Client: My starting design is an 85-residue minibinder: MRELKVEATAEFFKDENGRNFIRLNVKVYDEDKGDALIDEEEYINIVDKNFQTAIIQLIDDDVVVVDFFYDKDGEVKVEVDVYER

Its target is an ACT domain-containing protein from Paenibacillus: MSFSFFIRTQFTFYTQDRTLSCILSGISGAHVNITGFVQSKKSNRLNLVRLVAGSADVESANDLRIVRKVLASSGVKLHEAKVCQIRKITPGVPGALKAIFGALWCKVKVIAMYAGESNRIFVYVSDLNKAIRTLSQINVHQYKKKCRRSG

The two are predicted to dock like this:
Amino acid sequence: MSFSFFIRTQFTFYTQDRTLSCILSGISGAHVNITGFVQSKKSNRLNLVRLVAGSADVESANDLRIVRKVLASSGVKLHEAKVCQIRKITPGVPGALKAIFGALWCKVKVIAMYAGESNRIFVYVSDLNKAIRTLSQINVHQYKKKCRRSG
Amino acid sequence: MRELKVEATAEFFKDENGRNFIRLNVKVYDEDKGDALIDEEEYINIVDKNFQTAIIQLIDDDVVVVDFFYDKDGEVKVEVDVYER
């Protein structure tokens, strides 16, 4: 199996629900699309938000600048990282996300994996360059339950 | 060796702007300790109509992957896999 992917900018921050609502309204009000978004909360803790701006196909420097401004004005501690945006996912077929995870989890730490617009899958990893090298192979091996090749 | 029980649910909703979201709730229990709840997480994810998404939870040395997708009949399916590092 081979993968087709782009590199996108992921914004990460912790926030409370009210502040998150203000942030999302600010981004929408500035006419910036959010093509990837996942919010997670453990046991009534703060929201951890991962957000990718722009269209499903294009990252715009202007969109990134606007998001940075909105987040700065909201007082959150912003982290930015580059992530893989995986493209060729067959909708409704189980195991596509397992194929991405299976290719990566023995080589790098997969920190987050989440869906976005147009059946794109975002993958945030501990070592992006190693992930890029792994996903760029013609025949990518997928590790199932343990980190050794299946026999 | 620890045995884990995972319960996962999915609920679709729209925000005030009509954008589609999925609310995912994942609870992980330790069956060796009387089904004690050891992790619980809520995720809210932007989705398209033909969406597929996955949640990754790290519990000590184990990785729990919860995969959500529509089947051919339009029903939400949940698949859970545990990976051992």

How does the binder sit?

Consultant: Its third strand pairs, backbone to backbone, with target Phe37, Gln39 and Lys41. Later strands cover the target helix bearing Leu97, Phe101 and Trp105, while acidic side chains meet target lysines. All structures and changes in binding here are predictions, not measurements.

Client: What about N45V, T53S and R85H in the binder?

Consultant: The old residues all hydrogen-bond to target backbone: Asn45 at Phe37 and Ala115, Thr53 at Ala115, Arg85 at Trp105. The candidate is predicted to be advantageous and becomes the baseline. Those bonds go, but Val45 retains contact with target Val38, and binder Ile56 gains target Ala112. Valine's preference for strands may help, though no replacement is isolated.

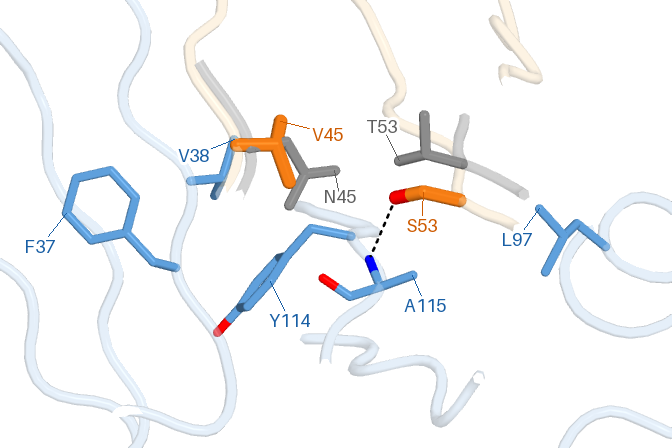
N45V and T53S, old side chains gray and new ones orange, near target Phe37, Val38 and Ala115 in blue. The close-ups each come from a single predicted structure, whose polar contacts are dashed; some don't hold up in repeat predictions, and the text doesn't count them.

Client: And E40F, I46F, S53W and D67S?

Consultant: Binder Ile46 pairs with and rests against target Phe37; the others only graze the target. This is predicted to be very damaging. No reliable pose emerges, so crowding by the new rings is only a guess.

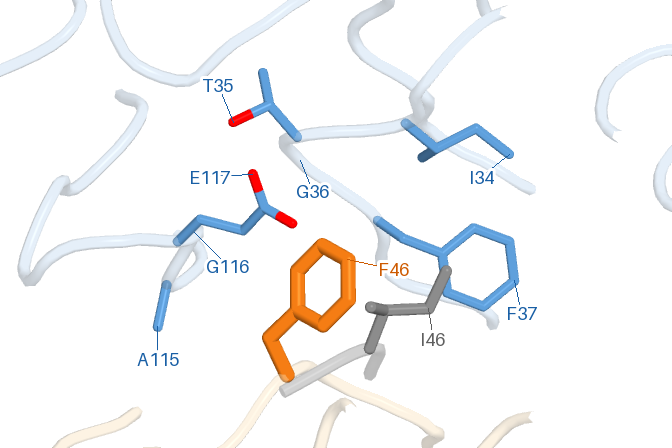
I46F beside target Ile34 and Phe37.

Client: How do F21I, E41S, E79M and Y83V fare?

Consultant: Binder Phe21 touches target Phe37, Glu41 engages target Ser40 and Lys42, and Tyr83 lies against target Phe101 and Trp105; Glu79 has no stable partner. The prediction is severely damaging, with the binder's placement uncertain. Shrinking two aromatics may remove important packing.

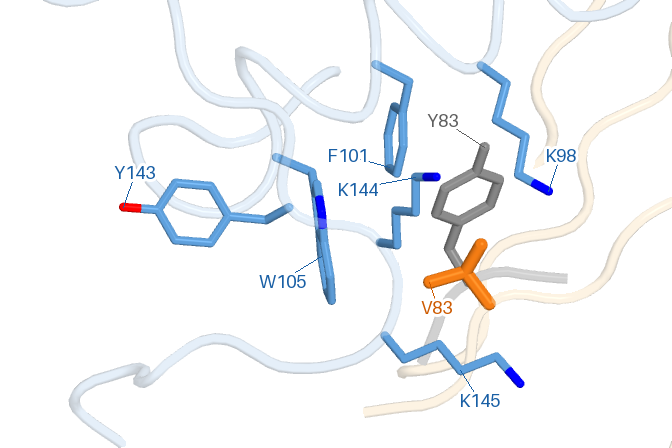
Y83V near target Phe101 and Trp105.

Client: What of Y43F, I46L and L58E?

Consultant: Binder Tyr43 contacts target Ser40, Ile46 meets target Phe37, and Leu58 brushes target Lys109. These replacements are predicted to be tolerated, and the baseline stays. Phe43 keeps its contact, Leu46 adds target Ile34 and Gly36, and Glu58 forms a salt bridge with target Lys109, all without clear benefit.

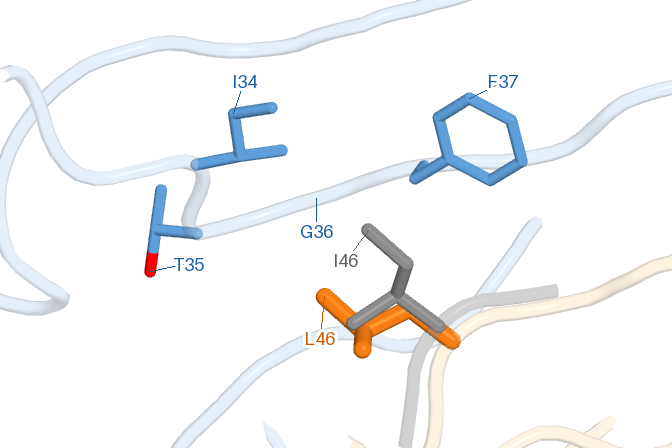
I46L with target Ile34, Gly36 and Phe37.

Client: Suppose the replacements are E41Y, E42S and S53V?

Consultant: Binder Glu41 hydrogen-bonds to target Ser40 and bridges to target Lys42, Glu42 pairs with target Lys41, and Ser53 skims target Ala115. The set is predicted to be damaging. Ser42 preserves the backbone pairing, but Tyr41 merely leans on the target's Lys42, so lost polar bonds are a plausible cause.

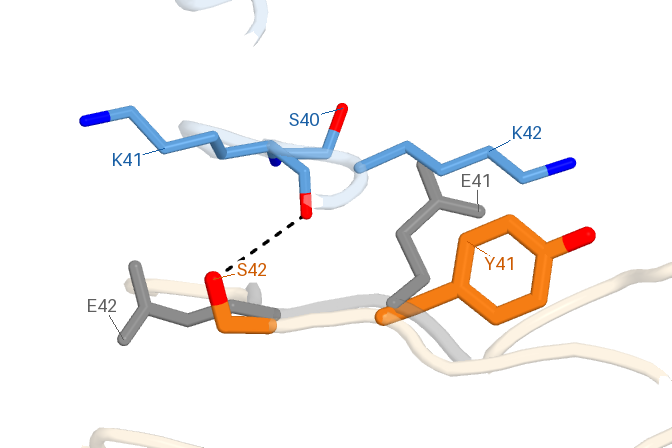
E41Y and E42S opposite target Ser40, Lys41 and Lys42.

Client: And E41F, D48E, Q52Y and Y83E?

Consultant: Binder Glu41 and Tyr83 sit as before, Asp48 touches target Glu117, and Gln52's backbone bonds to target Asn119. A strongly damaging effect is predicted. Without a dependable pose, contacts cannot explain it.

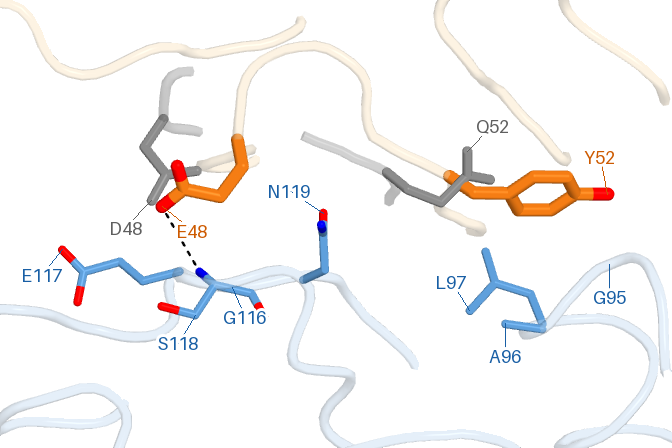
Q52Y and D48E near target Leu97, Glu117 and Asn119.

Client: What happens with E16S, D81E and Y83E?

Consultant: Binder Glu16 has no lasting contact, Asp81 bridges target Lys98 and Lys145, and Tyr83 covers target Phe101 and Trp105. This candidate is predicted to be damaging. Glu81 retains only target Lys98, and Glu83 only target Phe101. A carboxylate probably suits that aromatic patch poorly.

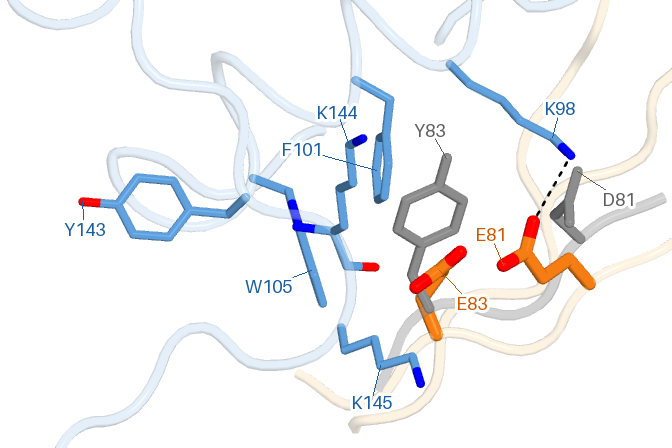
Y83E and D81E among target Lys98, Phe101, Trp105 and Lys145.

Client: How about N17D, D48P and I55L?

Consultant: Binder Asn17 lacks a steady partner, Asp48 meets target Glu117, and Ile55 grazes target Val38 and Met113. The predicted effect is highly damaging. Asp17 bonds to target Ser28 and Pro48 shifts to target Asn119, while binder Glu41 loses its salt bridge. Proline may distort the loop, but its share is unknown.

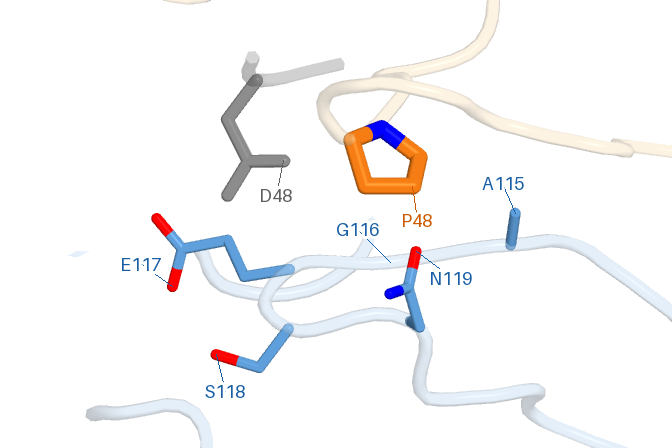
D48P beside target Glu117, Ser118 and Asn119.

Client: And R19Q, Y43S and Q52V?

Consultant: Binder Arg19 brushes target Leu24 and Ile34, Tyr43 rests on target Ser40, and Gln52 bonds to target Asn119. Together the replacements are predicted to be damaging. Ser43 hardly reaches the target, Val52 lacks the bond, and binder Glu41 loses its bridge. A small residue at binder position 43 may support the paired strands less well.

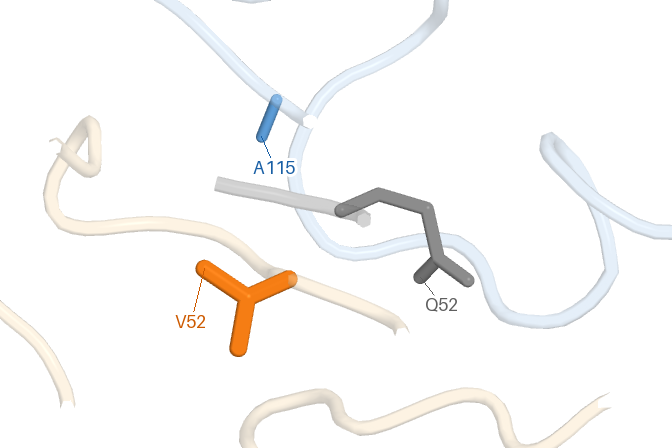
Q52V near target Ala115, with the old binder laid onto the new pose.

Client: What do E41Q, Y43F, V45N and Q52D do?

Consultant: The old residues meet target Lys42, Ser40, Val38 and Asn119, respectively. The combination is predicted to be very damaging. Asn45 recovers its original hydrogen bonds, but neutral Gln41 cannot form the salt bridge and Asp52 loses target Asn119. Those losses may outweigh the recovered bonds.

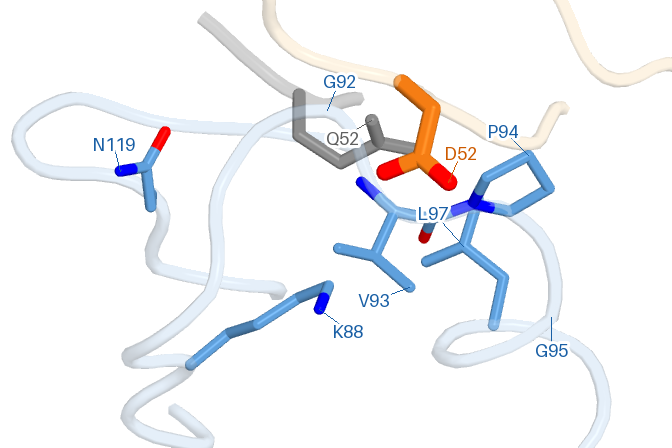
Q52D near target Gly92, Val93 and Asn119.

Client: What if Y43F, I46L and L58E come with D81E?

Consultant: The first three sites face target Ser40, Phe37 and Lys109, and binder Asp81 bridges target Lys98 and Lys145. This is predicted to be tolerated, leaving the baseline unchanged. Leu46 spreads across target Ile34 to Phe37, Glu58 gains its bridge, and Glu81 touches both lysines but bridges only target Lys98. Since the trio alone fares similarly, the longer acid seems acceptable.

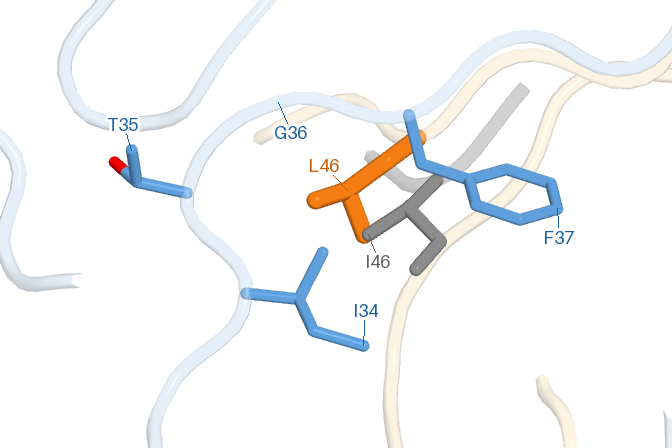
I46L along target Ile34, Thr35, Gly36 and Phe37.

Client: And I46L with I55V and Y70Q?

Consultant: Binder Ile46 lies on target Phe37, Ile55 skims target Val38 and Met113, and Tyr70 has no regular contact. Predicted to be advantageous, this candidate becomes the baseline. Leu46 adds target Ile34 and Gly36, and binder Ser53 settles against target Ala115. Leucine may fit better, but earlier candidates containing it show no gain, and Val55 and Gln70 add no contacts that explain the difference.

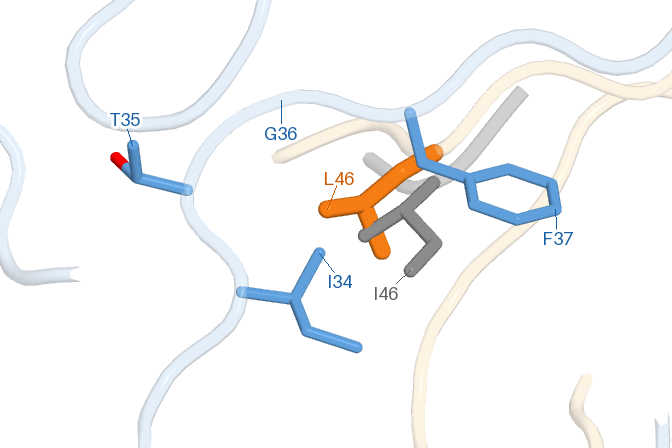
I46L next to target Ile34, Gly36 and Phe37.

Client: What about I44V, S53F and Y83E?

Consultant: Binder Ile44 pairs with target Gln39, Ser53 bonds to the backbone of target Ala115, and Tyr83 covers the target's aromatic patch. The prediction is strongly damaging. Val44 keeps its contacts, but Phe53 disengages and Glu83 leaves target Phe101 and Trp105. Both losses probably contribute.

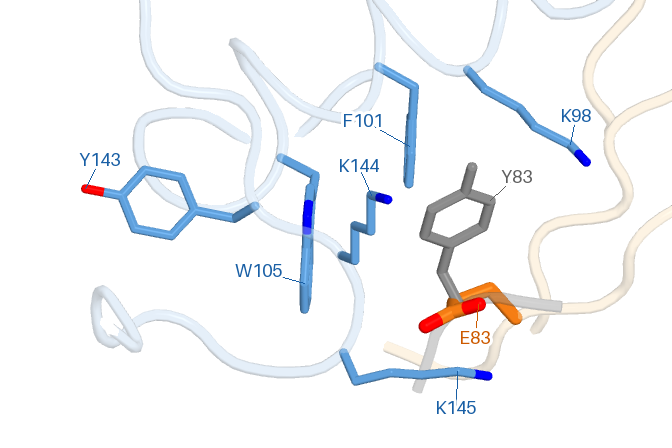
Y83E near target Phe101, Trp105 and Lys145.

Client: How do Y43F, D48G and K49P compare?

Consultant: Binder Tyr43 meets target Ser40, Asp48 engages target Glu117 and Ser118, and Lys49 grazes target Asn119. They are predicted to be tolerated and are not carried forward. Phe43 holds its contact, while Gly48 and Pro49 make no stable ones, suggesting that these loop contacts are dispensable.

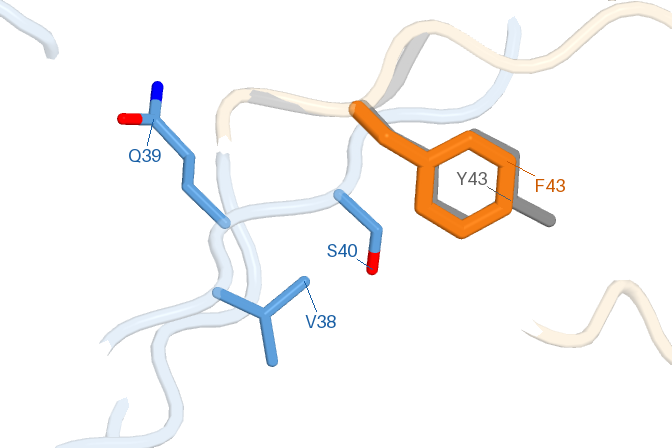
Y43F opposite target Val38, Gln39 and Ser40.

Client: And I44L, S53Y and V82L?

Consultant: Binder Ile44 lies against target Gln39, Ser53 against target Ala115, and Val82 just reaches target Lys145. A severely damaging result is predicted. Leu44 adds target Phe37 and Tyr53 bonds to target Gly116, yet binder Asn50 and Gln52 lose their backbone bonds to target Asn119. The large ring may displace the neighboring loop.

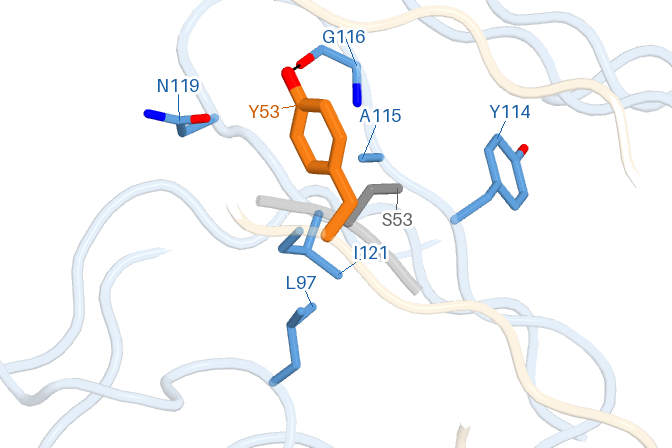
S53Y among target Ala115, Gly116 and Asn119.

Client: What follows from Y43A, I44V, L46R and Y83F?

Consultant: Binder Tyr43, Ile44 and Leu46 rest on target Ser40, Gln39 and Phe37, with Tyr83 on the aromatic patch. This is predicted to be highly damaging. Arg46 gains a bridge to target Glu117, and Phe83 retains the aromatic contacts. However, Ala43 and Val44 lose packing and binder Glu41 loses its bridge, so a loosened strand interface is a likely reason.

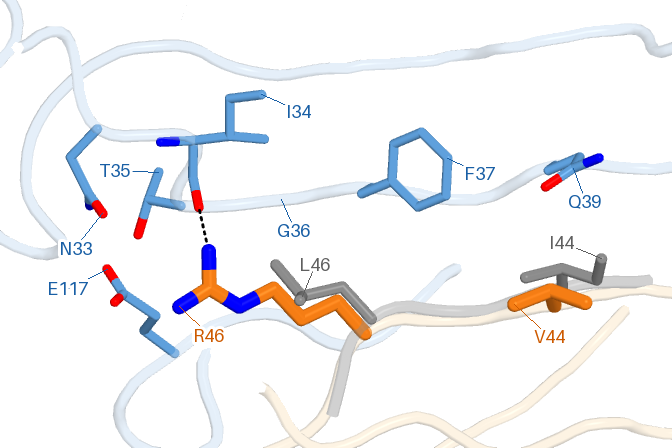
L46R and I44V near target Ile34, Phe37, Gln39 and Glu117.

Client: And Y43L, V45T, Q52T and Y83T?

Consultant: In order, the old residues meet target Ser40, Val38, Asn119 and the aromatic patch. The candidate is predicted to be very damaging. Thr45 and Thr52 bond to target backbone at Phe37 and Gly92, but Thr83 keeps only target Trp105, and binder Leu46 loses target Ile34 and Gly36. The new hydrogen bonds apparently cannot replace the lost packing.

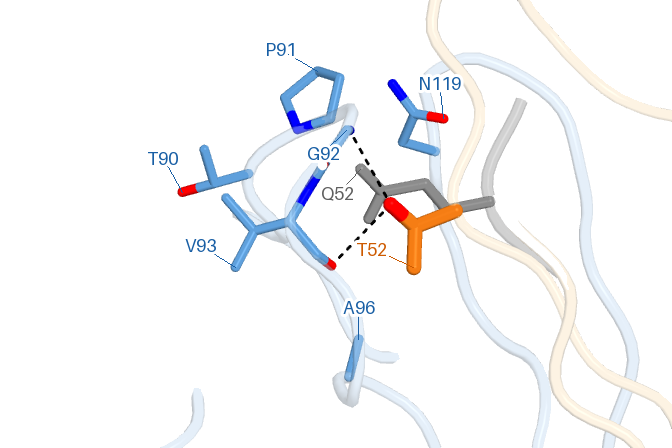
Q52T beside target Gly92, Val93 and Asn119.

Client: What about T9E, F12L, Y43F and L58E?

Consultant: Binder Thr9 and Phe12 have no persistent contacts, Tyr43 touches target Ser40, and Leu58 brushes target Lys109. The set is predicted to be advantageous and joins the baseline. Phe43 keeps its contact, and Glu58 bridges to target Lys109. That charge pairing may help, although it also appears in candidates that show no gain; Glu9 and Leu12 offer no contacts to explain the result.

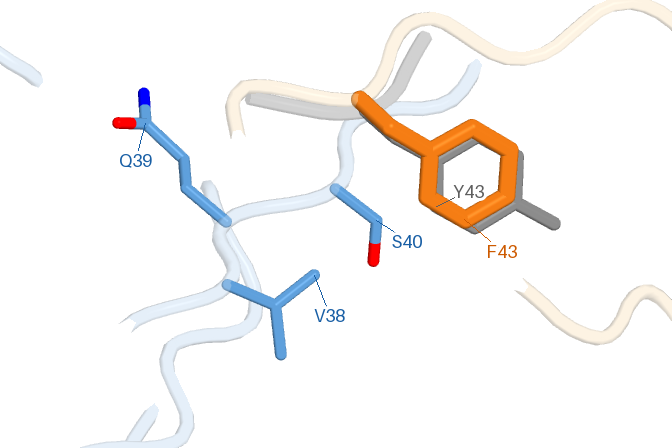
Y43F beside target Val38, Gln39 and Ser40.

Client: Which design is best overall?

Consultant: This baseline, predicted to bind far better than the start, and with a confidently modelled interface. It carries T9E, F12L, Y43F, N45V, I46L, T53S, I55V, L58E, Y70Q and R85H: MRELKVEAEAELFKDENGRNFIRLNVKVYDEDKGDALIDEEEFIVLVDKNFQSAVIQEIDDDVVVVDFFQDKDGEVKVEVDVYEH

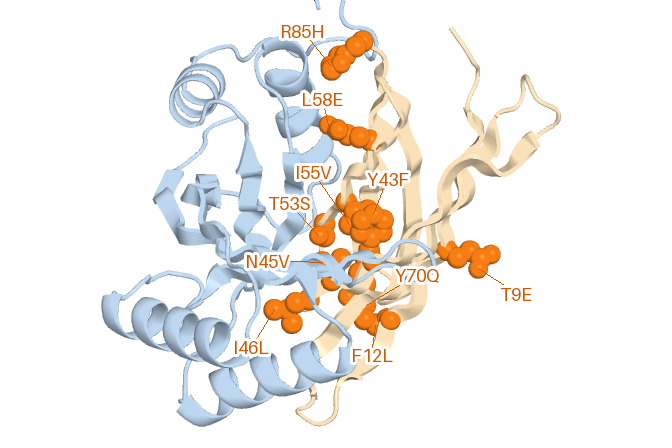
The whole final complex, target pale blue and binder pale orange, with side chains that differ from the start as orange spheres.

Client: So what does this target want from a binder?

Consultant: The predictions favor a strand paired along target Phe37 to Lys41, with glutamate at binder position 41, an aromatic at 43, and aliphatic side chains at 44 to 46. They also favor hydrophobic cover for target Phe101, supplied by binder Ile56, Val63 and Val65, with an aromatic at 83 that reaches target Trp105 too. Small binder Ser53 suits the space by target Ala115, Gln52 is best retained, and acids at binder positions 58 and 81 complement target Lys109, Lys98 and Lys145.

They argue against bulky rings at binder position 53, small or acidic residues at 83, a shrunken side chain at 43, and giving up Glu41 or trading packing for extra polar bonds. Because the replacements come in groups, these preferences remain inferences.